User: The target is a bacterial group 1 truncated hemoglobin: MSKLFEKIGGRDAVNAAVDVFYNRVLADTRIKHFFEGIDMAAQRRKQIMFLTYAFGGPNTYDGKGMREAHEALVAQGLSDEHFDAVVENLGATLQELGVADELIQEAAAIAESTRLDVLLK

The starting nanobody, numbered sequentially rather than by an antibody scheme, is: EVQLVESGGGLVQPGGSLRLSCAASGFTFSLYIMYWVRQAPGKGLEWVSEIFYDPSHTKYPDSVKGRFTISRDNAKNTLYLQMNSLRPEDTAVYYCAKGLVYKKRNFDEYRGQGTLVTVSS

The predicted pose of the binder on its target:
């Protein structure tokens, strides 16, 4: 378990963040259409997995699975600007929850490492 | 305390080149998006370049694209701006700025004293 995951608050921090993060992305007109869907429970589980990884959690990164999961979204126009907006919302979520700036930036850097796989580059 | 110290400005003829440097201290430089911004006499702040954690991910407004190149050396905590094909309208005080992931292109965080670039025949 990483030092970041412990410092940021572990699974309790993921649970606190998931609904705040999801509400922020659904309110963000730049990206909300990529997150709107009928199956809200499945979407929430995907966000829990993403947040756990970005917080330095114990889950294993699967680059092939990440690429496969985003093929349809990239076909719909998912690009660098949308990825940037998601990471901005991650940062804003953590800021709202009172996470220290340096820890926010560490989580953002981990999220950033997925860019090439998410965007099929 | 966060410190950003810009240098490398001066007087240059139109068509000339300058390289600006920004020495950073008081924060973990490699974790932050960094900016160059400028303020021409009597005008507001204008964003002129942005560099992400991955130094290959950079952005420029159309007014400088192709002429300016932002770069960073994370081992030396230093941000650079290579300015080529300078024009009189590039005359300004240039500042580097520390970015926050949740306040992208909001330059309230911190700027140094700036370095004056004068492009005049």
């Amino acid at each position: 378990m990483s030092k970041l995951f412990e410092k940021i608050g572990g699974r309790d921090a993921v649970n606190a963040a998931v609904d705040v993060f999801y509400n922020r992305v659904l309110a963000d007109t730049r990206i909300k259409h990529f997150f709107e869907g009928i199956d809200m429970a499945a979407q929430r589980r995907k966000q829990i997995m993403f947040l756990t990884y970005a917080f330095g959690g114990p889950n294993t990164y699967d680059g092939k699975g990440m690429r496969e999961a985003h093929e349809a979204l990239v076909a719909q126009g998912l690009s660098d600007e949308h990825f940037d907006a998601v990471v901005e919302n991650l940062g804003a979520t953590l800021q709202e929850l009172g996470v220290a700036d340096e820890l926010i930036q560490e989580a953002a850097a981990i999220a950033e490492s997925t860019r090439l796989d998410v965007l099929l580059k | 305390e966060v410190q950003l110290v810009e240098s490398g400005g001066g007087l240059v003829q139109p068509g000339g080149s300058l390289r600006l440097s920004c020495a950073a201290s008081g924060f973990t430089f490699s974790l932050y998006i960094m900016y160059w911004v400028r303020q021409a006499p009597g005008k507001g702040l204008e964003w002129v370049s942005e560099i992400f954690y991955d130094p290959s991910h950079t952005k420029y407004p159309d007014s400088v694209k192709g002429r300016f190149t932002i770069s960073r050396d994370n081992a030396k905590n230093t941000l650079y701006l290579q300015m080529n094909s300078l024009r009189p309208e590039d005359t300004a005080v240039y500042y580097c700025a520390k970015g926050l992931v949740y306040k992208k292109r909001n330059f309230d965080e911190y700027r140094g004293q700036g370095t004056l670039v004068t492009v005049s025949s």

Reply: All structures and binding changes here are computational predictions, not experimental observations.

User: The first candidate is L31Q in the binder's CDR1, where leucine rests against target E102 and E106. Would it bind more weakly than its parent, the starting design, or more strongly?

Reply: Much more weakly, the prediction says. No reliable bound pose emerges. Perhaps leucine suits the nonpolar stems of those glutamates better than a polar amide does.

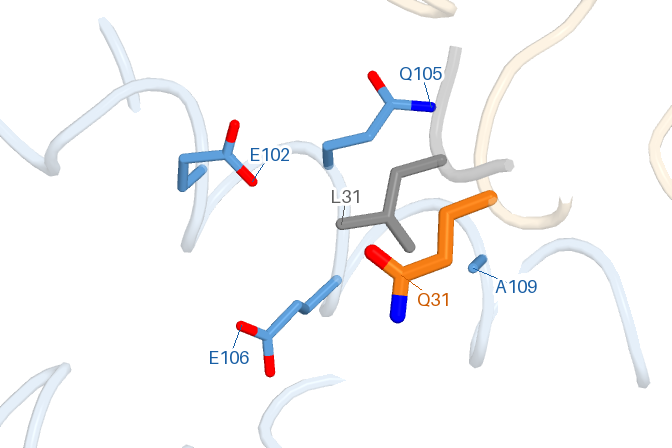
L31Q near target E102, Q105 and E106, with the old side chain gray, the new one orange and target residues blue. Throughout, dashed lines are the polar contacts of just the one model drawn; the discussion ignores those that don't recur across predictions.

User: In CDR3, binder Y102 contacts target G91, A92, Q95 and I104 and hydrogen-bonds to D101. Is Y102W an upgrade or a downgrade?

Reply: A predicted downgrade, with the binder's placement uncertain. Tryptophan is still aromatic, but it is bulkier and has no hydroxyl, and either difference could matter.

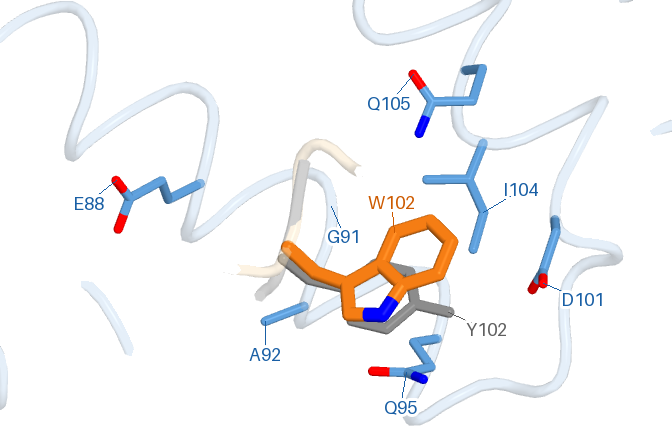
Y102W beside target G91, A92, Q95, D101 and I104.

User: L31F puts a ring in place of the leucine touching target E102 and E106. Verdict?

Reply: Detrimental, as modelled. There is no trustworthy pose to inspect, but the result suggests that being hydrophobic is not enough here and that shape also counts.

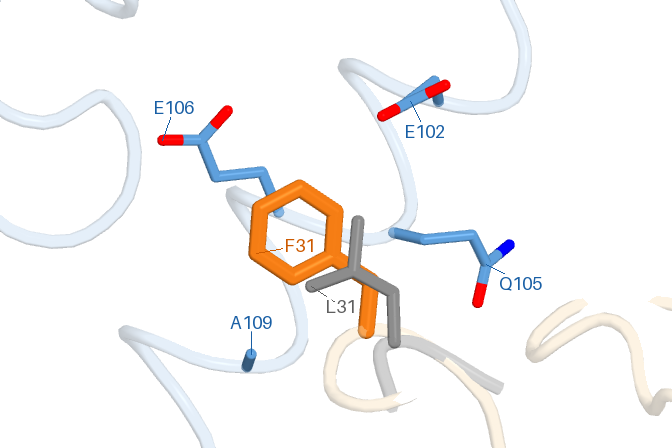
L31F near target E102, Q105, E106 and A109.

User: Binder L100, in CDR3, only grazes target D101 and Q105. Hypothetically, would L100A make binding worse or better?

Reply: Worse, by prediction, and the complex is poorly defined. Such faint contacts do not explain the loss, though leucine might help support the loop.

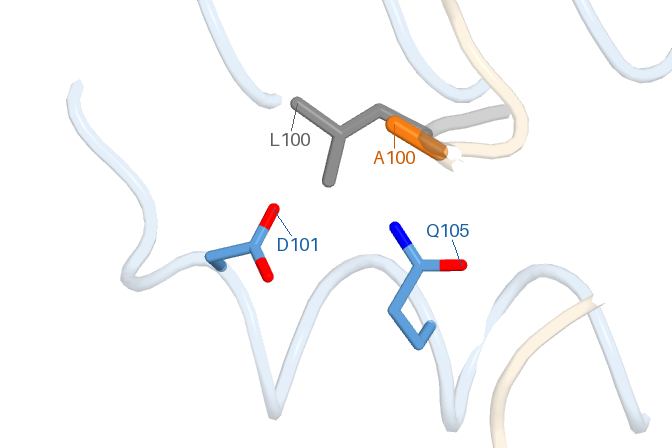
L100A with target D101 and Q105.

User: Y102T replaces the tyrosine lying across target G91, A92, Q95 and I104. Weaker than the parent, or stronger?

Reply: Weaker is the expectation, and no clear pose results. Threonine has a hydroxyl, but is probably too short to cover that patch or reach target D101.

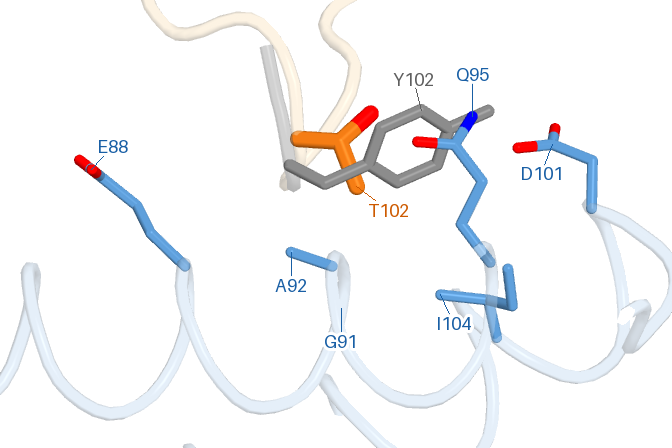
Y102T facing target G91, A92, Q95, D101 and I104.

User: Y102M exchanges that same ring, and its hydrogen bond to target D101, for a flexible chain. Upgrade or downgrade?

Reply: A large computed downgrade. The binder cannot be placed with confidence, and I infer that flexible nonpolar bulk is a poor substitute for a flat ring with a polar tip.

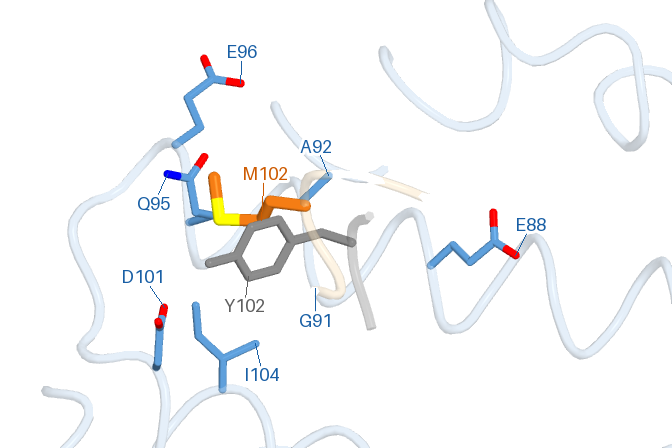
Y102M, laid onto the parent's pose, near target G91, Q95, D101 and I104.

User: Binder V101, in CDR3, sits against target V87, Q105 and A108. What is the verdict on V101A?

Reply: Detrimental in the prediction, which offers no dependable pose. Losing valine's branches probably leaves the space between target V87 and A108 underfilled.

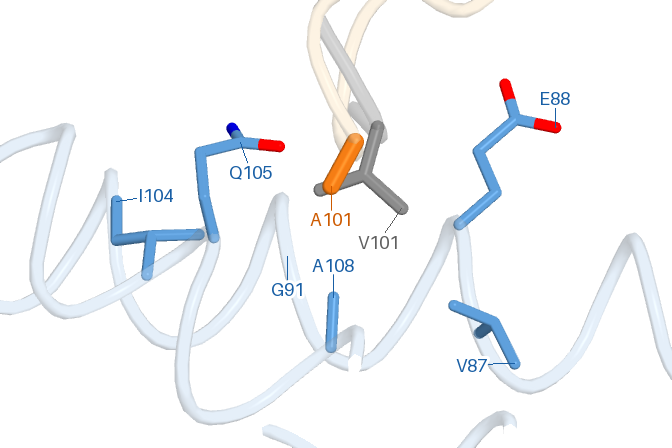
V101A among target V87, I104, Q105 and A108.

User: This candidate combines H57G in CDR2 with Y102R. The histidine touches target R115, and the tyrosine covers the patch around target G91. Would binding be worse or better?

Reply: Far worse, as computed, with no convincing bound arrangement. The other replacements of binder Y102 make arginine a suspect, but the effects of the two mutations cannot be separated.

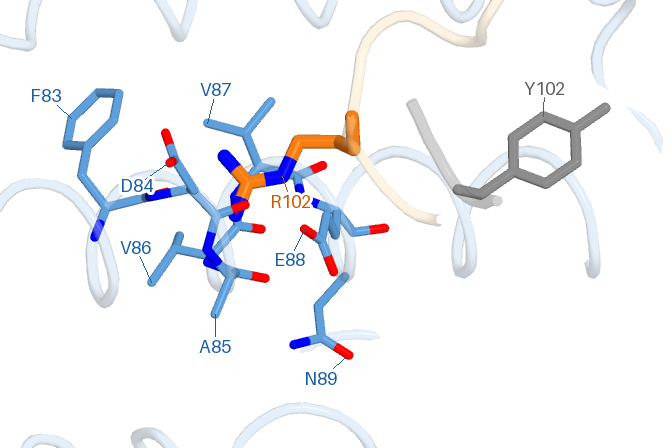
Y102R, laid onto the parent's pose, with target residues F83 through N89.

User: Binder D54, in CDR2, has no consistent contact with the target. Would D54R bind more weakly or more strongly?

Reply: More strongly, the model predicts, so this becomes the parent. Arginine lies against target E112 and L116. Elsewhere, binder L100 settles onto target D101 and Q105, while binder L31 leaves target E102. Swapping a negative charge for a longer, positive side chain plausibly suits this acidic surface, although no salt bridge is evident.

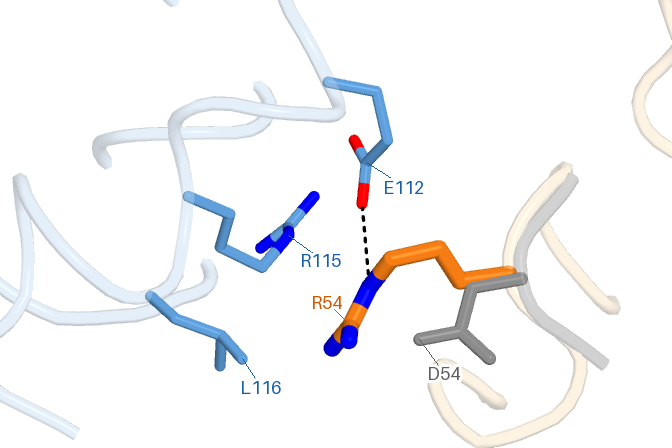
D54R beside target E112, R115 and L116.

User: In this parent, binder Y102 touches target G91, A92, Q95, D101 and I104, still hydrogen-bonding to D101. Is Y102F an upgrade or a downgrade?

Reply: A steep predicted downgrade, without a credible pose. Only the hydroxyl is removed, which points to the hydrogen bond as important. Together with threonine's result, this suggests the ring is needed to hold that hydroxyl in position.

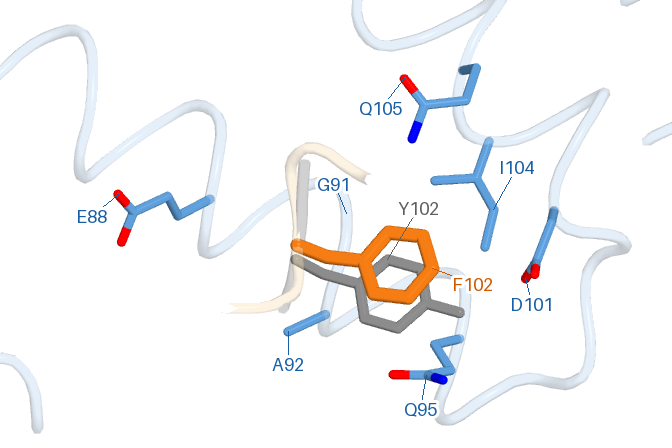
Y102F near target G91, Q95, D101 and I104.

User: Binder V101 contacts target V87, Q105 and A108, with a backbone hydrogen bond to Q105. Verdict on V101Y?

Reply: Strongly detrimental, as modelled, and the docking is uncertain. Tyrosine is probably too large. Since alanine also loses ground, the site seems to fit something close to valine's size.

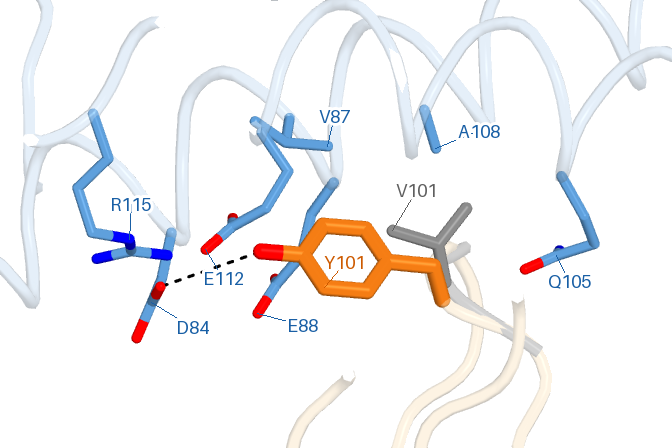
V101Y among target V87, E88, Q105 and A108.

User: Binder L100 now rests on target D101 and Q105. Would L100S make binding worse or better?

Reply: Worse, according to the model. Serine only brushes those residues. Binder Y32 gains a hydrogen bond to target D101, but binder L31 and V101 lose their backbone hydrogen bonds to target Q105, and binder H57 loses contact with target D80. Leucine may therefore help seat the surrounding interface.

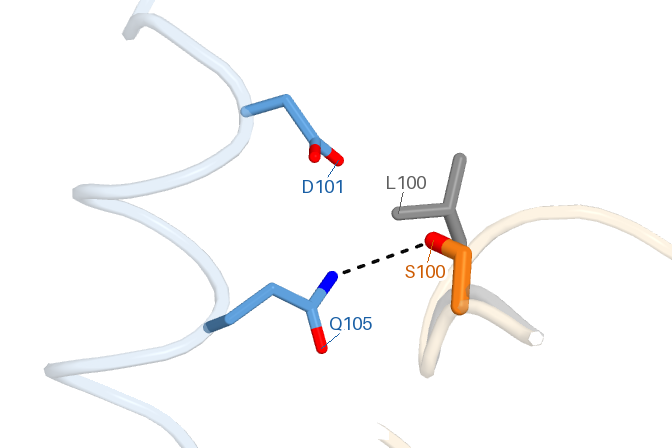
L100S next to target D101 and Q105.

User: L100D puts an acid in place of that leucine against target D101 and Q105. Weaker or stronger?

Reply: It is expected to be far weaker, and no stable placement is found. Like alanine and serine, aspartate gives up nonpolar bulk, and it probably adds repulsion from target D101.

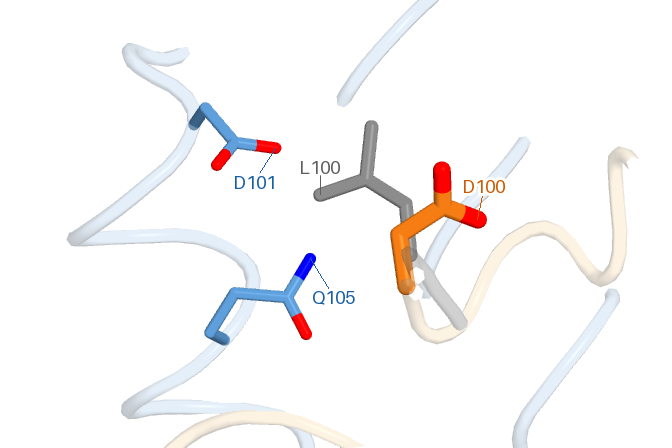
L100D alongside target D101 and Q105.

User: Binder K104, in CDR3, forms a salt bridge with target E88 in the starting design but has no lasting contact in the current parent. Is K104P an upgrade or a downgrade?

Reply: A large predicted upgrade, and it is carried forward with D54R. Proline packs against target E88. Its ring restricts the backbone and may hold CDR3 in a shape suited to binding, while giving up an unengaged lysine probably costs little.

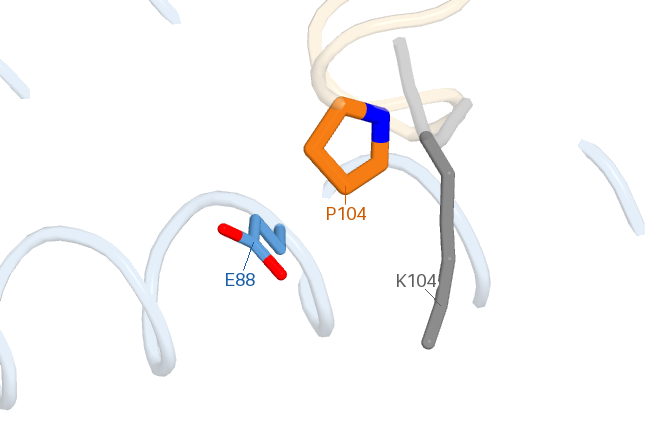
K104P with target E88.

User: Next come T28R in CDR1 and F52W in CDR2, together. The threonine hydrogen-bonds to target E102, and the phenylalanine touches target D84. Verdict?

Reply: Beneficial by prediction, so both join the parent. Binder R28 forms salt bridges with target E102 and E106, and binder W52 reaches target V87 as well as D84. Binder V101 gains contact with target E88, while binder Y32 loses a hydrogen bond to target E102. Charge pairing and a broader ring could each help, but this candidate alone cannot divide the credit.

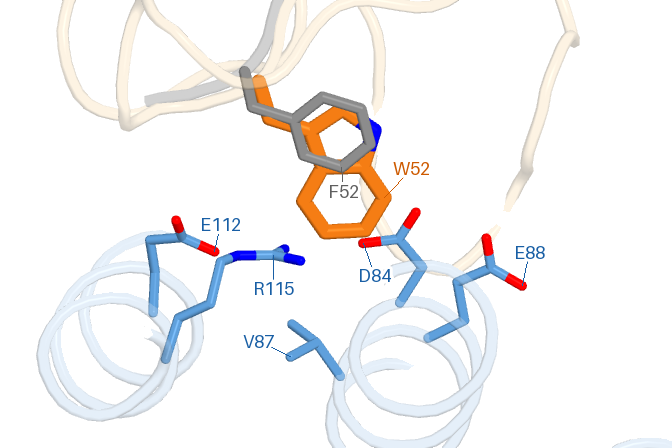
F52W near target D84, V87, E88 and R115.

User: W52F keeps binder R28 but reverts the tryptophan touching target D84 and V87. Would that be worse or better?

Reply: Worse, as computed, so tryptophan stays. Phenylalanine reaches only target D84. Binder R28 adds packing against target E102, but binder Y53 loses its hydrogen bond to target Q105, and binder V101 loses target E88. This isolates a benefit from tryptophan, probably through its larger surface, while leaving the separate effect of T28R unknown.

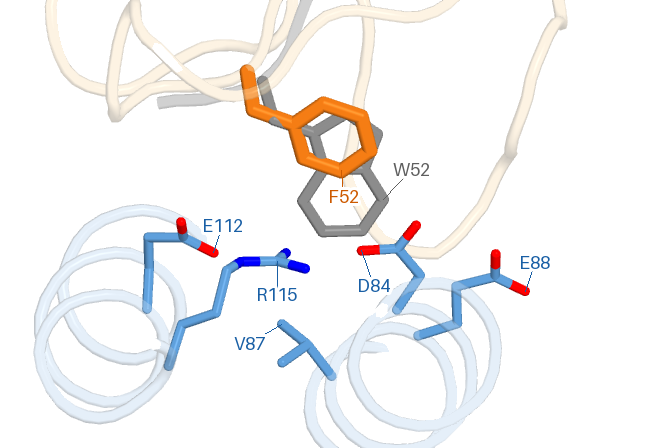
W52F beside target D84, V87, E88 and R115.

User: Binder L31 now touches target E106 and makes a backbone hydrogen bond to target Q105. Would L31S bind more weakly or more strongly?

Reply: More weakly, in the model. Serine contacts target Q105, and binder Y32 gains a hydrogen bond to target D101. However, binder L100 loses its packing against target D101 and Q105, as does binder Y102 against D101. Taken with glutamine and phenylalanine, this suggests that a medium-sized aliphatic side chain fits best.

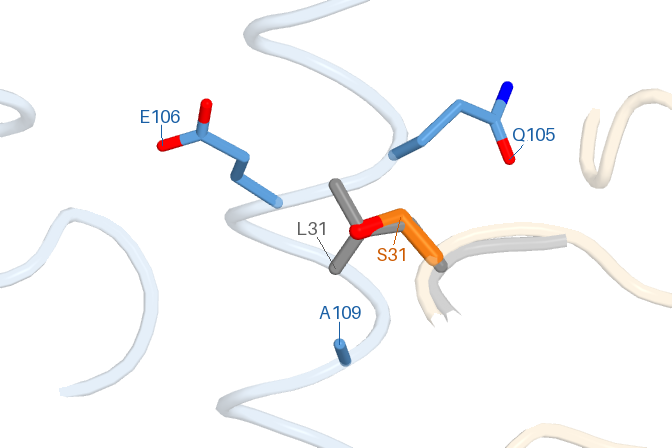
L31S near target Q105, E106 and A109.

User: Binder Y53, in CDR2, hydrogen-bonds to target Q105 and lies on A108, A109 and E112. Is Y53L an upgrade or a downgrade?

Reply: A predicted upgrade, making it the new parent. Leucine keeps only target A108 and A109, and binder V101 loses its contact with target E88. These contacts do not explain the gain, though a compact nonpolar side chain may sit more comfortably on the two alanines.

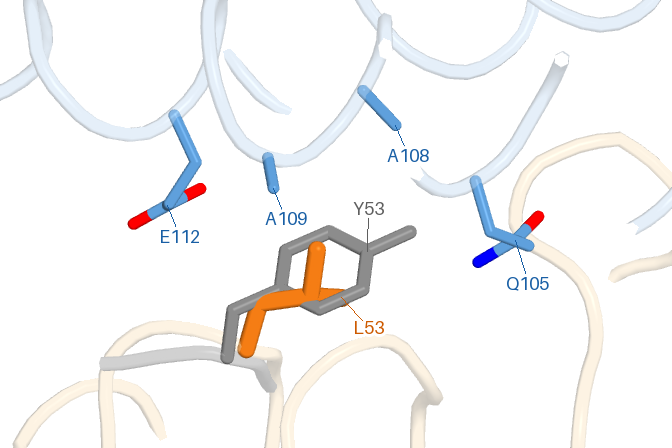
Y53L facing target Q105, A108, A109 and E112.

User: Which candidate ranks best overall?

Reply: The one carrying T28R, F52W, Y53L, D54R and K104P. It is predicted to bind far better than the starting design, with a confidently modelled interface.

Its sequence is: EVQLVESGGGLVQPGGSLRLSCAASGFRFSLYIMYWVRQAPGKGLEWVSEIWLRPSHTKYPDSVKGRFTISRDNAKNTLYLQMNSLRPEDTAVYYCAKGLVYKPRNFDEYRGQGTLVTVSS

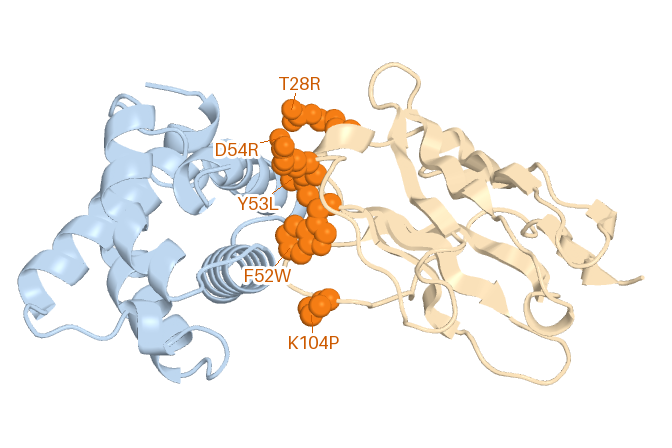
The whole final complex, with the target pale blue, the binder pale orange and side chains that differ from the start as orange spheres.

User: What does this target want from a binder?

Reply: The predictions favor a closely fitted CDR3 on the target's helices. At binder position 102 they prefer tyrosine, with its ring over target G91, A92, Q95 and I104 and a hydrogen bond to D101. At binder 101, valine fits between target V87 and A108. Leucine at binder 100 and proline at 104 add contacts on either side and may steady the loop.

Around that core, they favor positive side chains near the target's acids: binder R28 by target E102 and E106, though it is never compared on its own, and binder R54 by target E112. Binder H57 and K59 both engage target D84, but their individual worth is untested. Nonpolar shape matters too, with tryptophan preferred at binder 52 and leucine at 31 and 53.

The predictions disfavor replacing binder Y102, even with phenylalanine, making binder V101 smaller or much larger, putting small or acidic residues at binder 100, and putting polar or aromatic ones at binder 31. They also caution against preserving every polar contact, since binder Y102 seems to need its hydrogen bond while position 53 fares better with a leucine that makes none.